A minibinder for a Curtobacterium GNAT family acetyltransferase

A tryptophan on a helix, flanked by an arginine and a tyrosine, is the most distinctive residue of this site on a GNAT family acetyltransferase from Curtobacterium. The starting binder has 65 residues and three helices.

Target sequence: MIFETERPGAGRADAIVRAYLTEVASRWYGRAATSAEVDRAMLDEPFDDLQGDSGLFVVAVDGGAAIACAGVRFVRDVGELTKVFTLPEHRGRGIGSALLRHVEGRCRARGITSLRLDTRAELVEACALYERLRFVRVAPFNADPYSDRWYAKPLRGA

Starting binder: GVFYPNDDLLDYFIYKQVKKALVGVDPKGLSQEEFRRIVEEEPGGALTEENFARAWKLYKRYFAQ

The two are predicted to dock like this:
Amino acid sequence: MIFETERPGAGRADAIVRAYLTEVASRWYGRAATSAEVDRAMLDEPFDDLQGDSGLFVVAVDGGAAIACAGVRFVRDVGELTKVFTLPEHRGRGIGSALLRHVEGRCRARGITSLRLDTRAELVEACALYERLRFVRVAPFNADPYSDRWYAKPLRGA
Amino acid sequence: GVFYPNDDLLDYFIYKQVKKALVGVDPKGLSQEEFRRIVEEEPGGALTEENFARAWKLYKRYFAQ
């Protein structure tokens, strides 16, 4: 398993996001989602800014295929984690932990001084993962009505 | 951005579908029948009862106030 930076818009980056959206859209419609329905879902969750000066998108690759991903959106010297997920058949292998440690290293090298994320408190396994990685609870830094828990992790002075 | 390792992301997807369906609609005080009509007008058509129940719970939690 290797971690690679991938540009949104093609290749493994689009493939893993499309795989996630195909799965959840098909469950929503109660049938296989059409390619047009998945295209619309991709447009509703844009991630093309996760590259260059505005962000970073990293995939975990196993056997030539992306099996997990994590994105970071840069807001000045802060990195906002987004699109953190592992395909269901690859869960329980410590991939999320390893991927986020790799992303931290990349963010430090880029001069990012802290990471932050928002989530839901009911997602106990995700919250436990972030806390094991030394993220701490913080006050809300956005007004996303779906989120009810906010975390941050300083990257300087380690 | 609210993707999570090891989490089922269906509810997040449904939340966004409900939010999109309510664009241009006063979301306060919809009956269950009114809500069903609004969410089932999308191109996908009628929902399974399980998914409608999930959408209704998310509507009450996030949009009904």

All structures here are predicted, and each effect comes from comparing computed interfaces, with nothing measured. Each step mutates the baseline, meaning the best binder so far.

Step 1, V2P+Y4F+N6L, leaves predicted binding about the same. In the binder's N-terminal loop, Y4 makes a backbone hydrogen bond with target V84, whereas F4 bonds to target R91 in a shifted pose, and P2 finds no lasting partner. On helix 1, L6 lies against target E23 and R27 instead of R91. The exchanges seem to cancel, and the baseline stays.

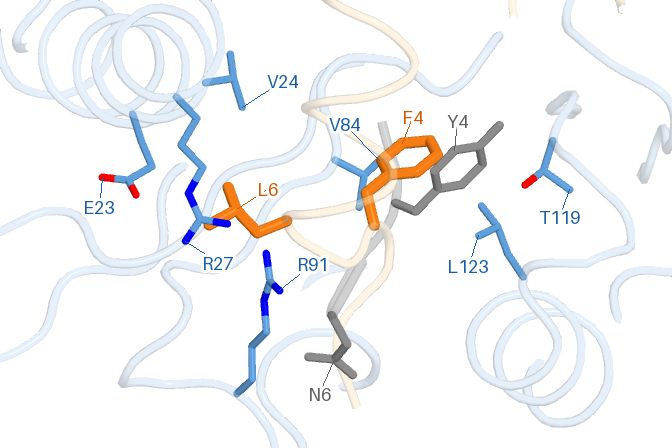
Y4F and N6L, with old side chains gray and new ones orange, near target E23, R27, V84, R91 and L123 in blue. In every panel, a dashed line is a polar contact in that particular model; some don't hold up in repeat predictions, and the text doesn't count them.

Step 2 makes F3Y, with little change in predicted binding. Binder F3 sits among target Y20, K83, V84 and F85, while the tyrosine meets target R91 and L129, suggesting that this loop has more than one comparable resting place.

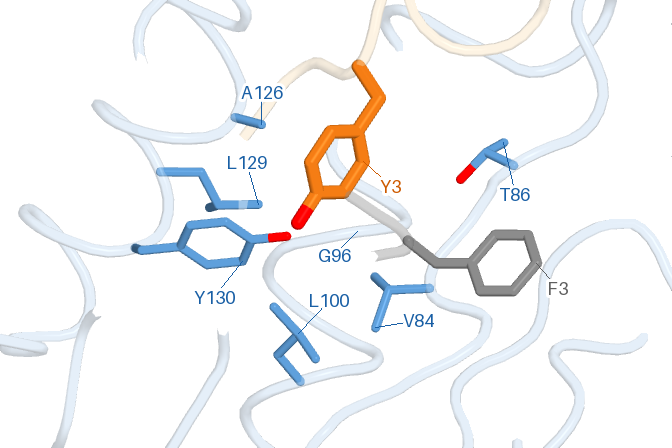
F3Y near target V84, L129 and Y130, with the old binder overlaid on the new pose.

In step 3, N51Q is predicted to bind more weakly. Either amide on helix 3 hydrogen-bonds to the backbone of target R27 and W28 and rests against W28, so the contacts do not explain the loss.

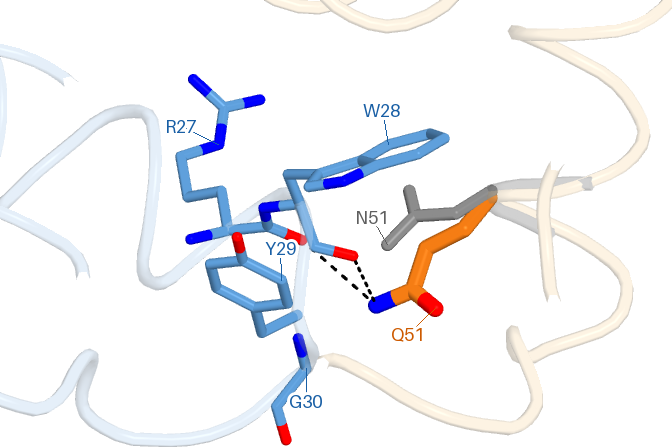
N51Q beside target R27, W28, Y29 and G30.

Step 4, K16A+E42K, makes no real difference to predicted binding. Alanine removes a salt bridge from helix 1 to target E45, and position 42 on helix 2 has no stable contact either way. New hydrogen bonds elsewhere, including one from binder F3 to target V84, may compensate.

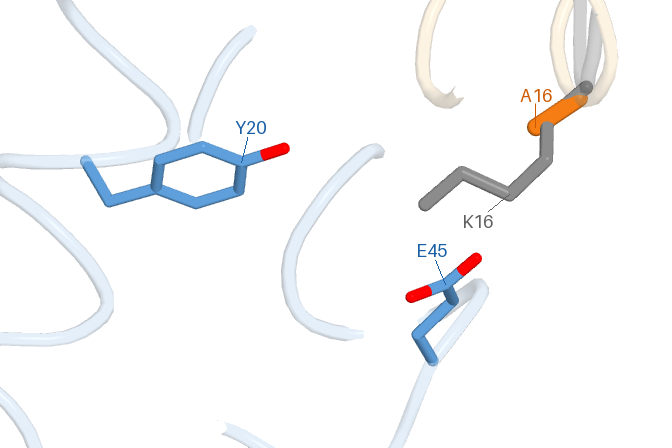
K16A with target Y20 and E45.

With D7M+L10W in step 5, predicted binding is far weaker. In the baseline's helix 1, D7 touches target L123 and L10 lies against target R27 and W28. The variant cannot be placed reliably. Tryptophan may be too bulky here, but the methionine could also be responsible.

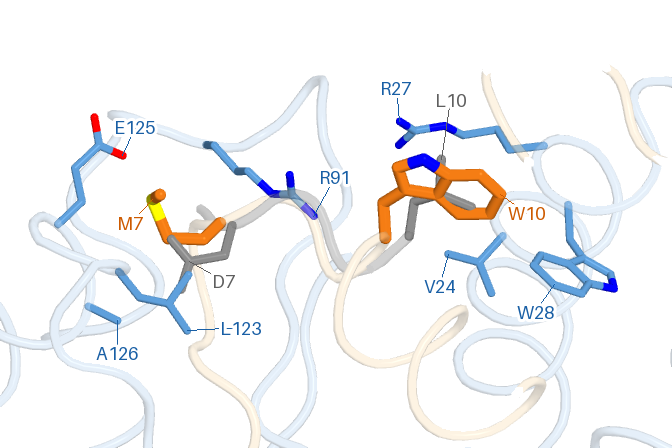
D7M and L10W with target V24, R27, W28, L123 and E125.

Step 6, F13P, is predicted to bind far more weakly. Binder F13 covers a hydrophobic patch of target L21, V24, A25 and W28, and no dependable pose emerges for the variant. Proline removes the aromatic ring and, lacking a backbone NH, probably disrupts helix 1 as well.

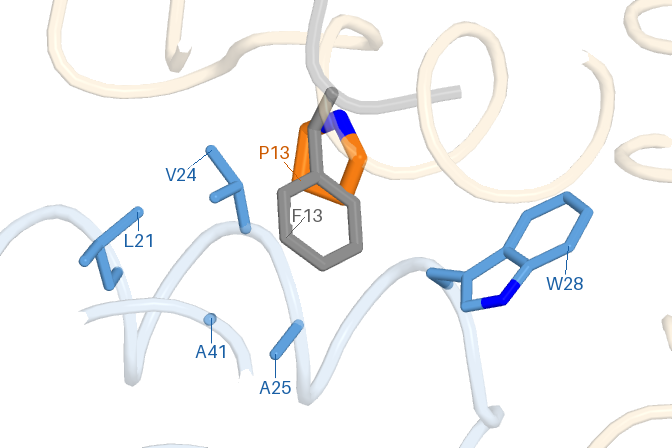
F13P overlaid on the earlier pose, with target L21, V24, A25 and W28.

Step 7 combines I14E+E42D+L47S, and predicted binding is much weaker. Binder I14 on helix 1 and L47 in a loop both lean on target W28. The variant's placement is uncertain, but putting charged and polar groups there plausibly strips the indole of its hydrophobic cover. The three effects cannot be separated.

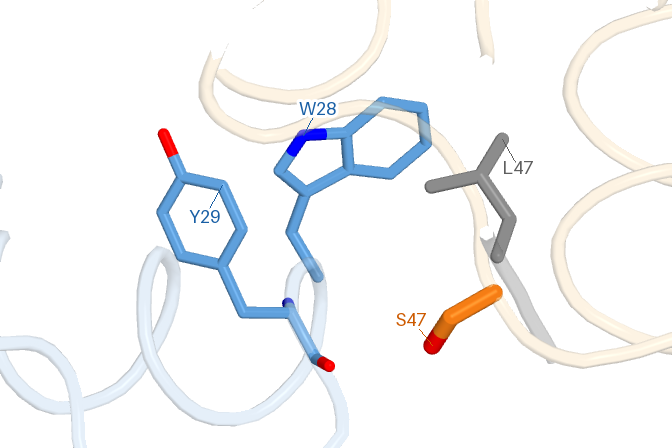
L47S overlaid on the earlier pose, with target W28 and Y29.

In step 8, I14Y makes predicted binding far weaker. Tyrosine still touches target W28 and adds a hydrogen bond to the backbone of target R27, but binder P5 and D7 lose their contacts with target V84 and L123. The larger ring may disturb how helix 1 sits, at a cost the extra bond does not repay.

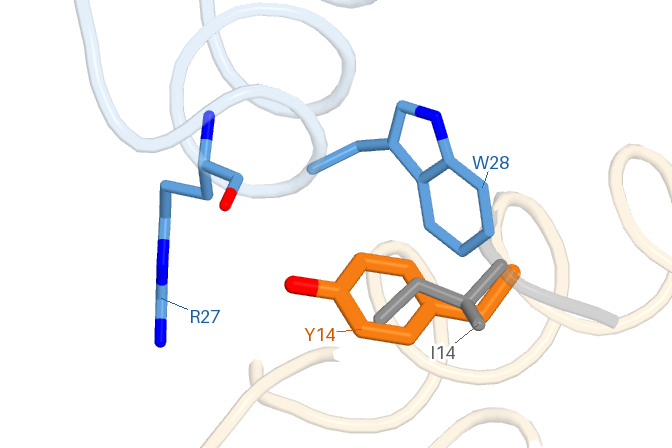
I14Y beside target R27 and W28.

Step 9, L9Y+G44S+L47F, is predicted to bind much more weakly. On helix 1, Y9 reaches beyond leucine's partner, target Y20, to V24, F85 and R91, and binder S44 settles on target Y29. However, the pose shifts, binder F47 lacks leucine's contact with target W28, and binder D8 loses its salt bridge to target R27. These losses probably outweigh the new packing.

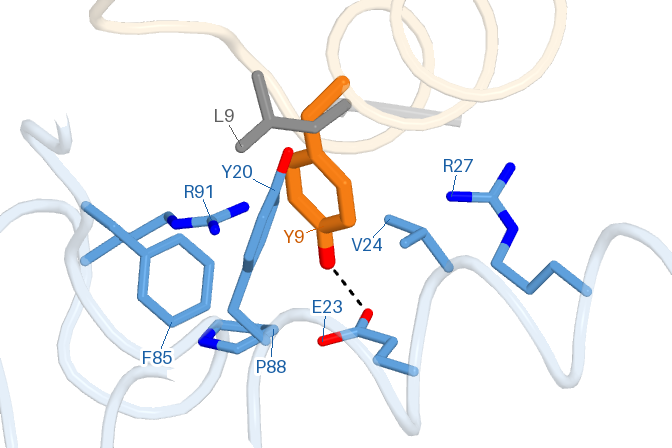
L9Y among target Y20, V24, F85 and R91.

After K60Q+R61K in step 10, predicted binding is essentially unchanged. Position 60 on helix 3 stays out of the interface. Binder K61 lacks arginine's salt bridge to target E122 and remains near the positive target R120, so that bridge appears to contribute little.

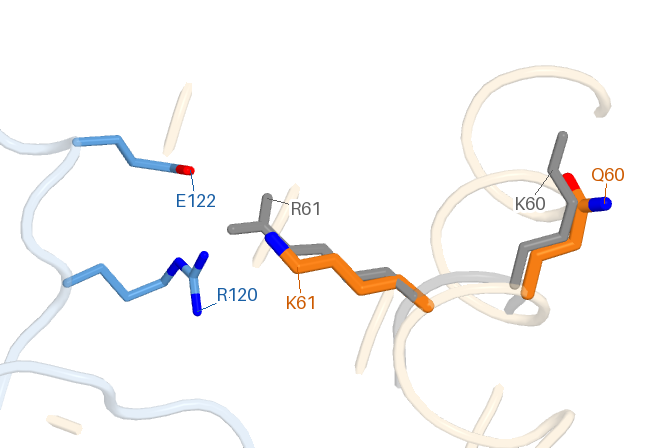
R61K and K60Q with target R120 and E122.

Step 11, P43K, is predicted to bind more tightly and becomes the baseline. Proline on helix 2 has no regular partner, whereas lysine lies against target W28 and Y29, where its long aliphatic stem and positive tip suit aromatic rings. The pose also shifts, giving salt bridges from binder D7 and D8 to target R27 and R120 respectively, so the gain may be partly indirect.

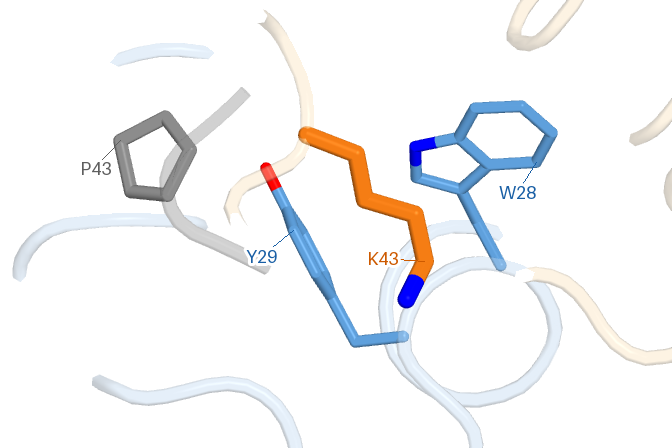
P43K beside target W28 and Y29, with the old binder overlaid on the new pose.

With G1S+N6Q+L10F in step 12, predicted binding is stronger, and all three mutations are carried forward. Binder F10 keeps leucine's contacts with target V24 and R27 and also reaches W28. Binder Q6 keeps a hydrogen bond to target E23 but drops the one to R91, while S1 has no settled contact. The added aromatic packing is a likely cause, though it is not tested alone.

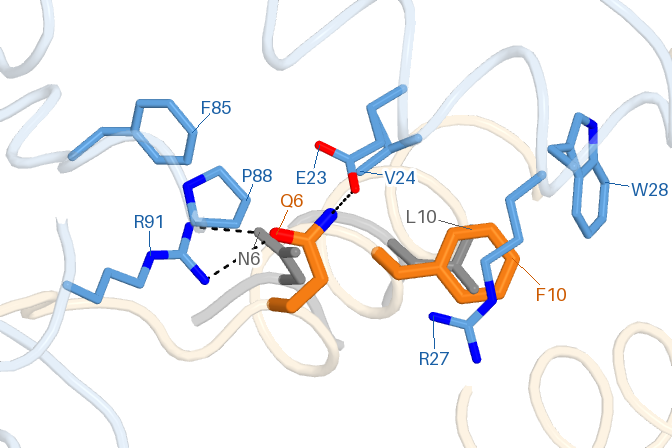
N6Q and L10F with target E23, V24, R27, W28 and R91.

Step 13, Q6Y+R61K, is predicted to bind about as tightly as the baseline. Tyrosine trades the hydrogen bond to target E23 for packing against E23 and P88. Lysine retains a salt bridge to target E122 but loses the one to D148. Both positions seem tolerant.

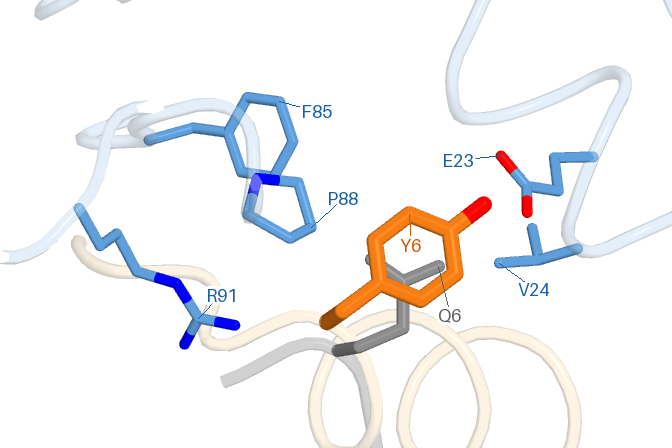
Q6Y near target E23, F85 and P88.

In step 14, I14Q+K16R gives weaker predicted binding. Binder R16 preserves the salt bridge to target E45 and adds a bond to the backbone of target D44. Binder Q14 still touches target W28, but N51 and A55 on helix 3 lose their hold on it. Taken with the glutamate and tyrosine variants, this suggests that position 14 needs a compact hydrophobic side chain.

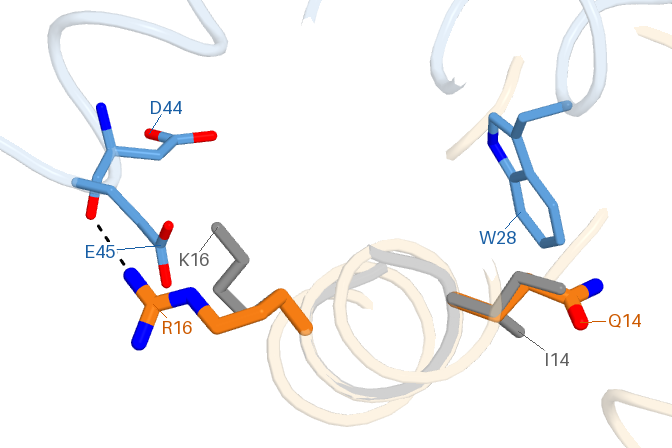
K16R and I14Q with target W28, D44 and E45.

Step 15 makes Y4Q+P5D, which is predicted to bind more tightly and becomes the baseline. Where binder Y4 rests on target V84, Q4 hydrogen-bonds to the backbone of target V124, E125 and A126 at the start of a helix. Binder D5 gives up proline's contact with target L123 and only grazes R91. Binder S1 and V2 gain bonds to target D118 and T119. This anchoring of the loop plausibly outweighs binder D8's lost bonds to target R120 and Y146, though neither mutation can be credited alone.

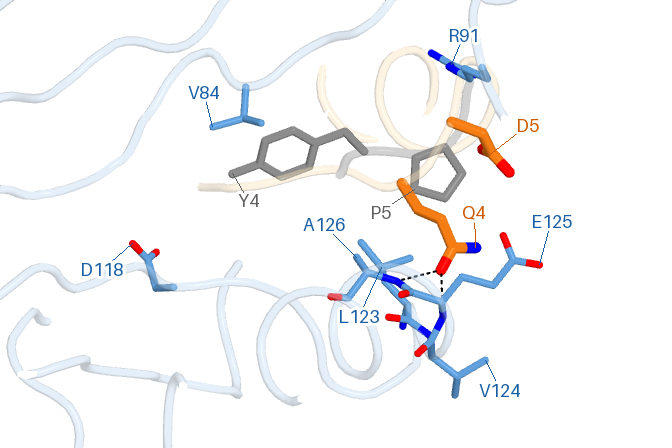
Y4Q and P5D with target V84, R91, L123, V124, E125 and A126.

Step 16, Q17M, leaves predicted binding about level and is not kept. Both side chains reach from helix 1 to target W28, which suggests that a chain of this length serves whether or not its tip is polar.

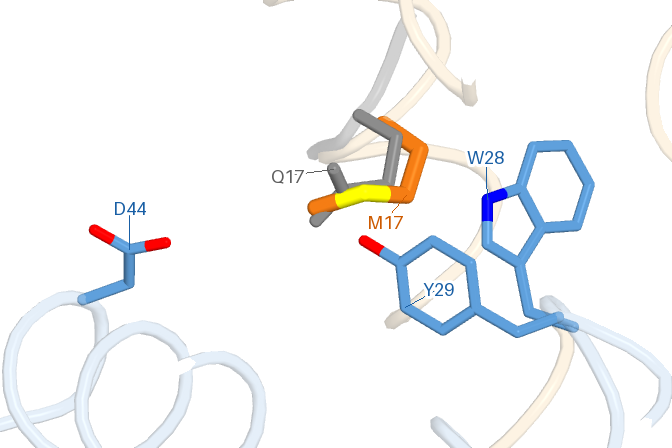
Q17M near target W28, Y29 and D44.

With V2F+D8A+L9Q in step 17, predicted binding is weaker. Binder V2 nestles among target V84, L117, T119 and Y130, its backbone bonded to D118 and T119. Phenylalanine touches only target K83 and V84, and binder S1 loses its bonds to target D118 and S147. Binder A8 and Q9 keep their predecessors' partners. A poor fit of the ring is a plausible cause, although a polar glutamine against target Y20 and F85 may also cost something.

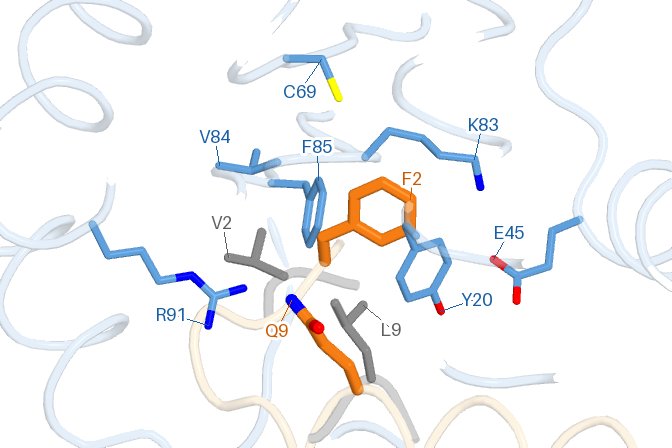
V2F and L9Q with target Y20, K83, V84 and F85.

The best design is the one from step 15. It carries G1S+Y4Q+P5D+N6Q+L10F+P43K, has a confidently modelled interface, and is predicted to bind far more tightly than the start.

Final binder: SVFQDQDDLFDYFIYKQVKKALVGVDPKGLSQEEFRRIVEEEKGGALTEENFARAWKLYKRYFAQ

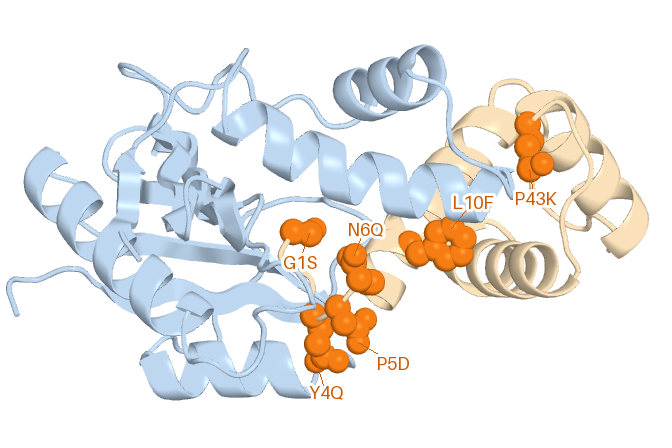
The final complex, with the target pale blue, the binder pale orange and side chains that differ from the start as orange spheres.

The predictions favor a binder that surrounds target W28 and covers the hydrophobic helix face beside it. That means phenylalanines at binder positions 10 and 13, aliphatic side chains at 14 and 47, a lysine at 43 lying against target W28 and Y29, and asparagine rather than glutamine at 51. They also favor an N-terminal loop anchored by hydrogen bonds, with serine at 1, a small hydrophobic residue at 2 and glutamine at 4, followed by leucine at 9 against target Y20 and F85. Several of these preferences rest on combined mutations.

Binder positions 6 and 17 and the salt bridges from 16 and 61 appear more forgiving. The changes to avoid, as modelled, are proline at 13, a polar or bulky residue at 14 and, less certainly, tryptophan at 10 or replacements for V2, L9 and L47 that are much larger or more polar.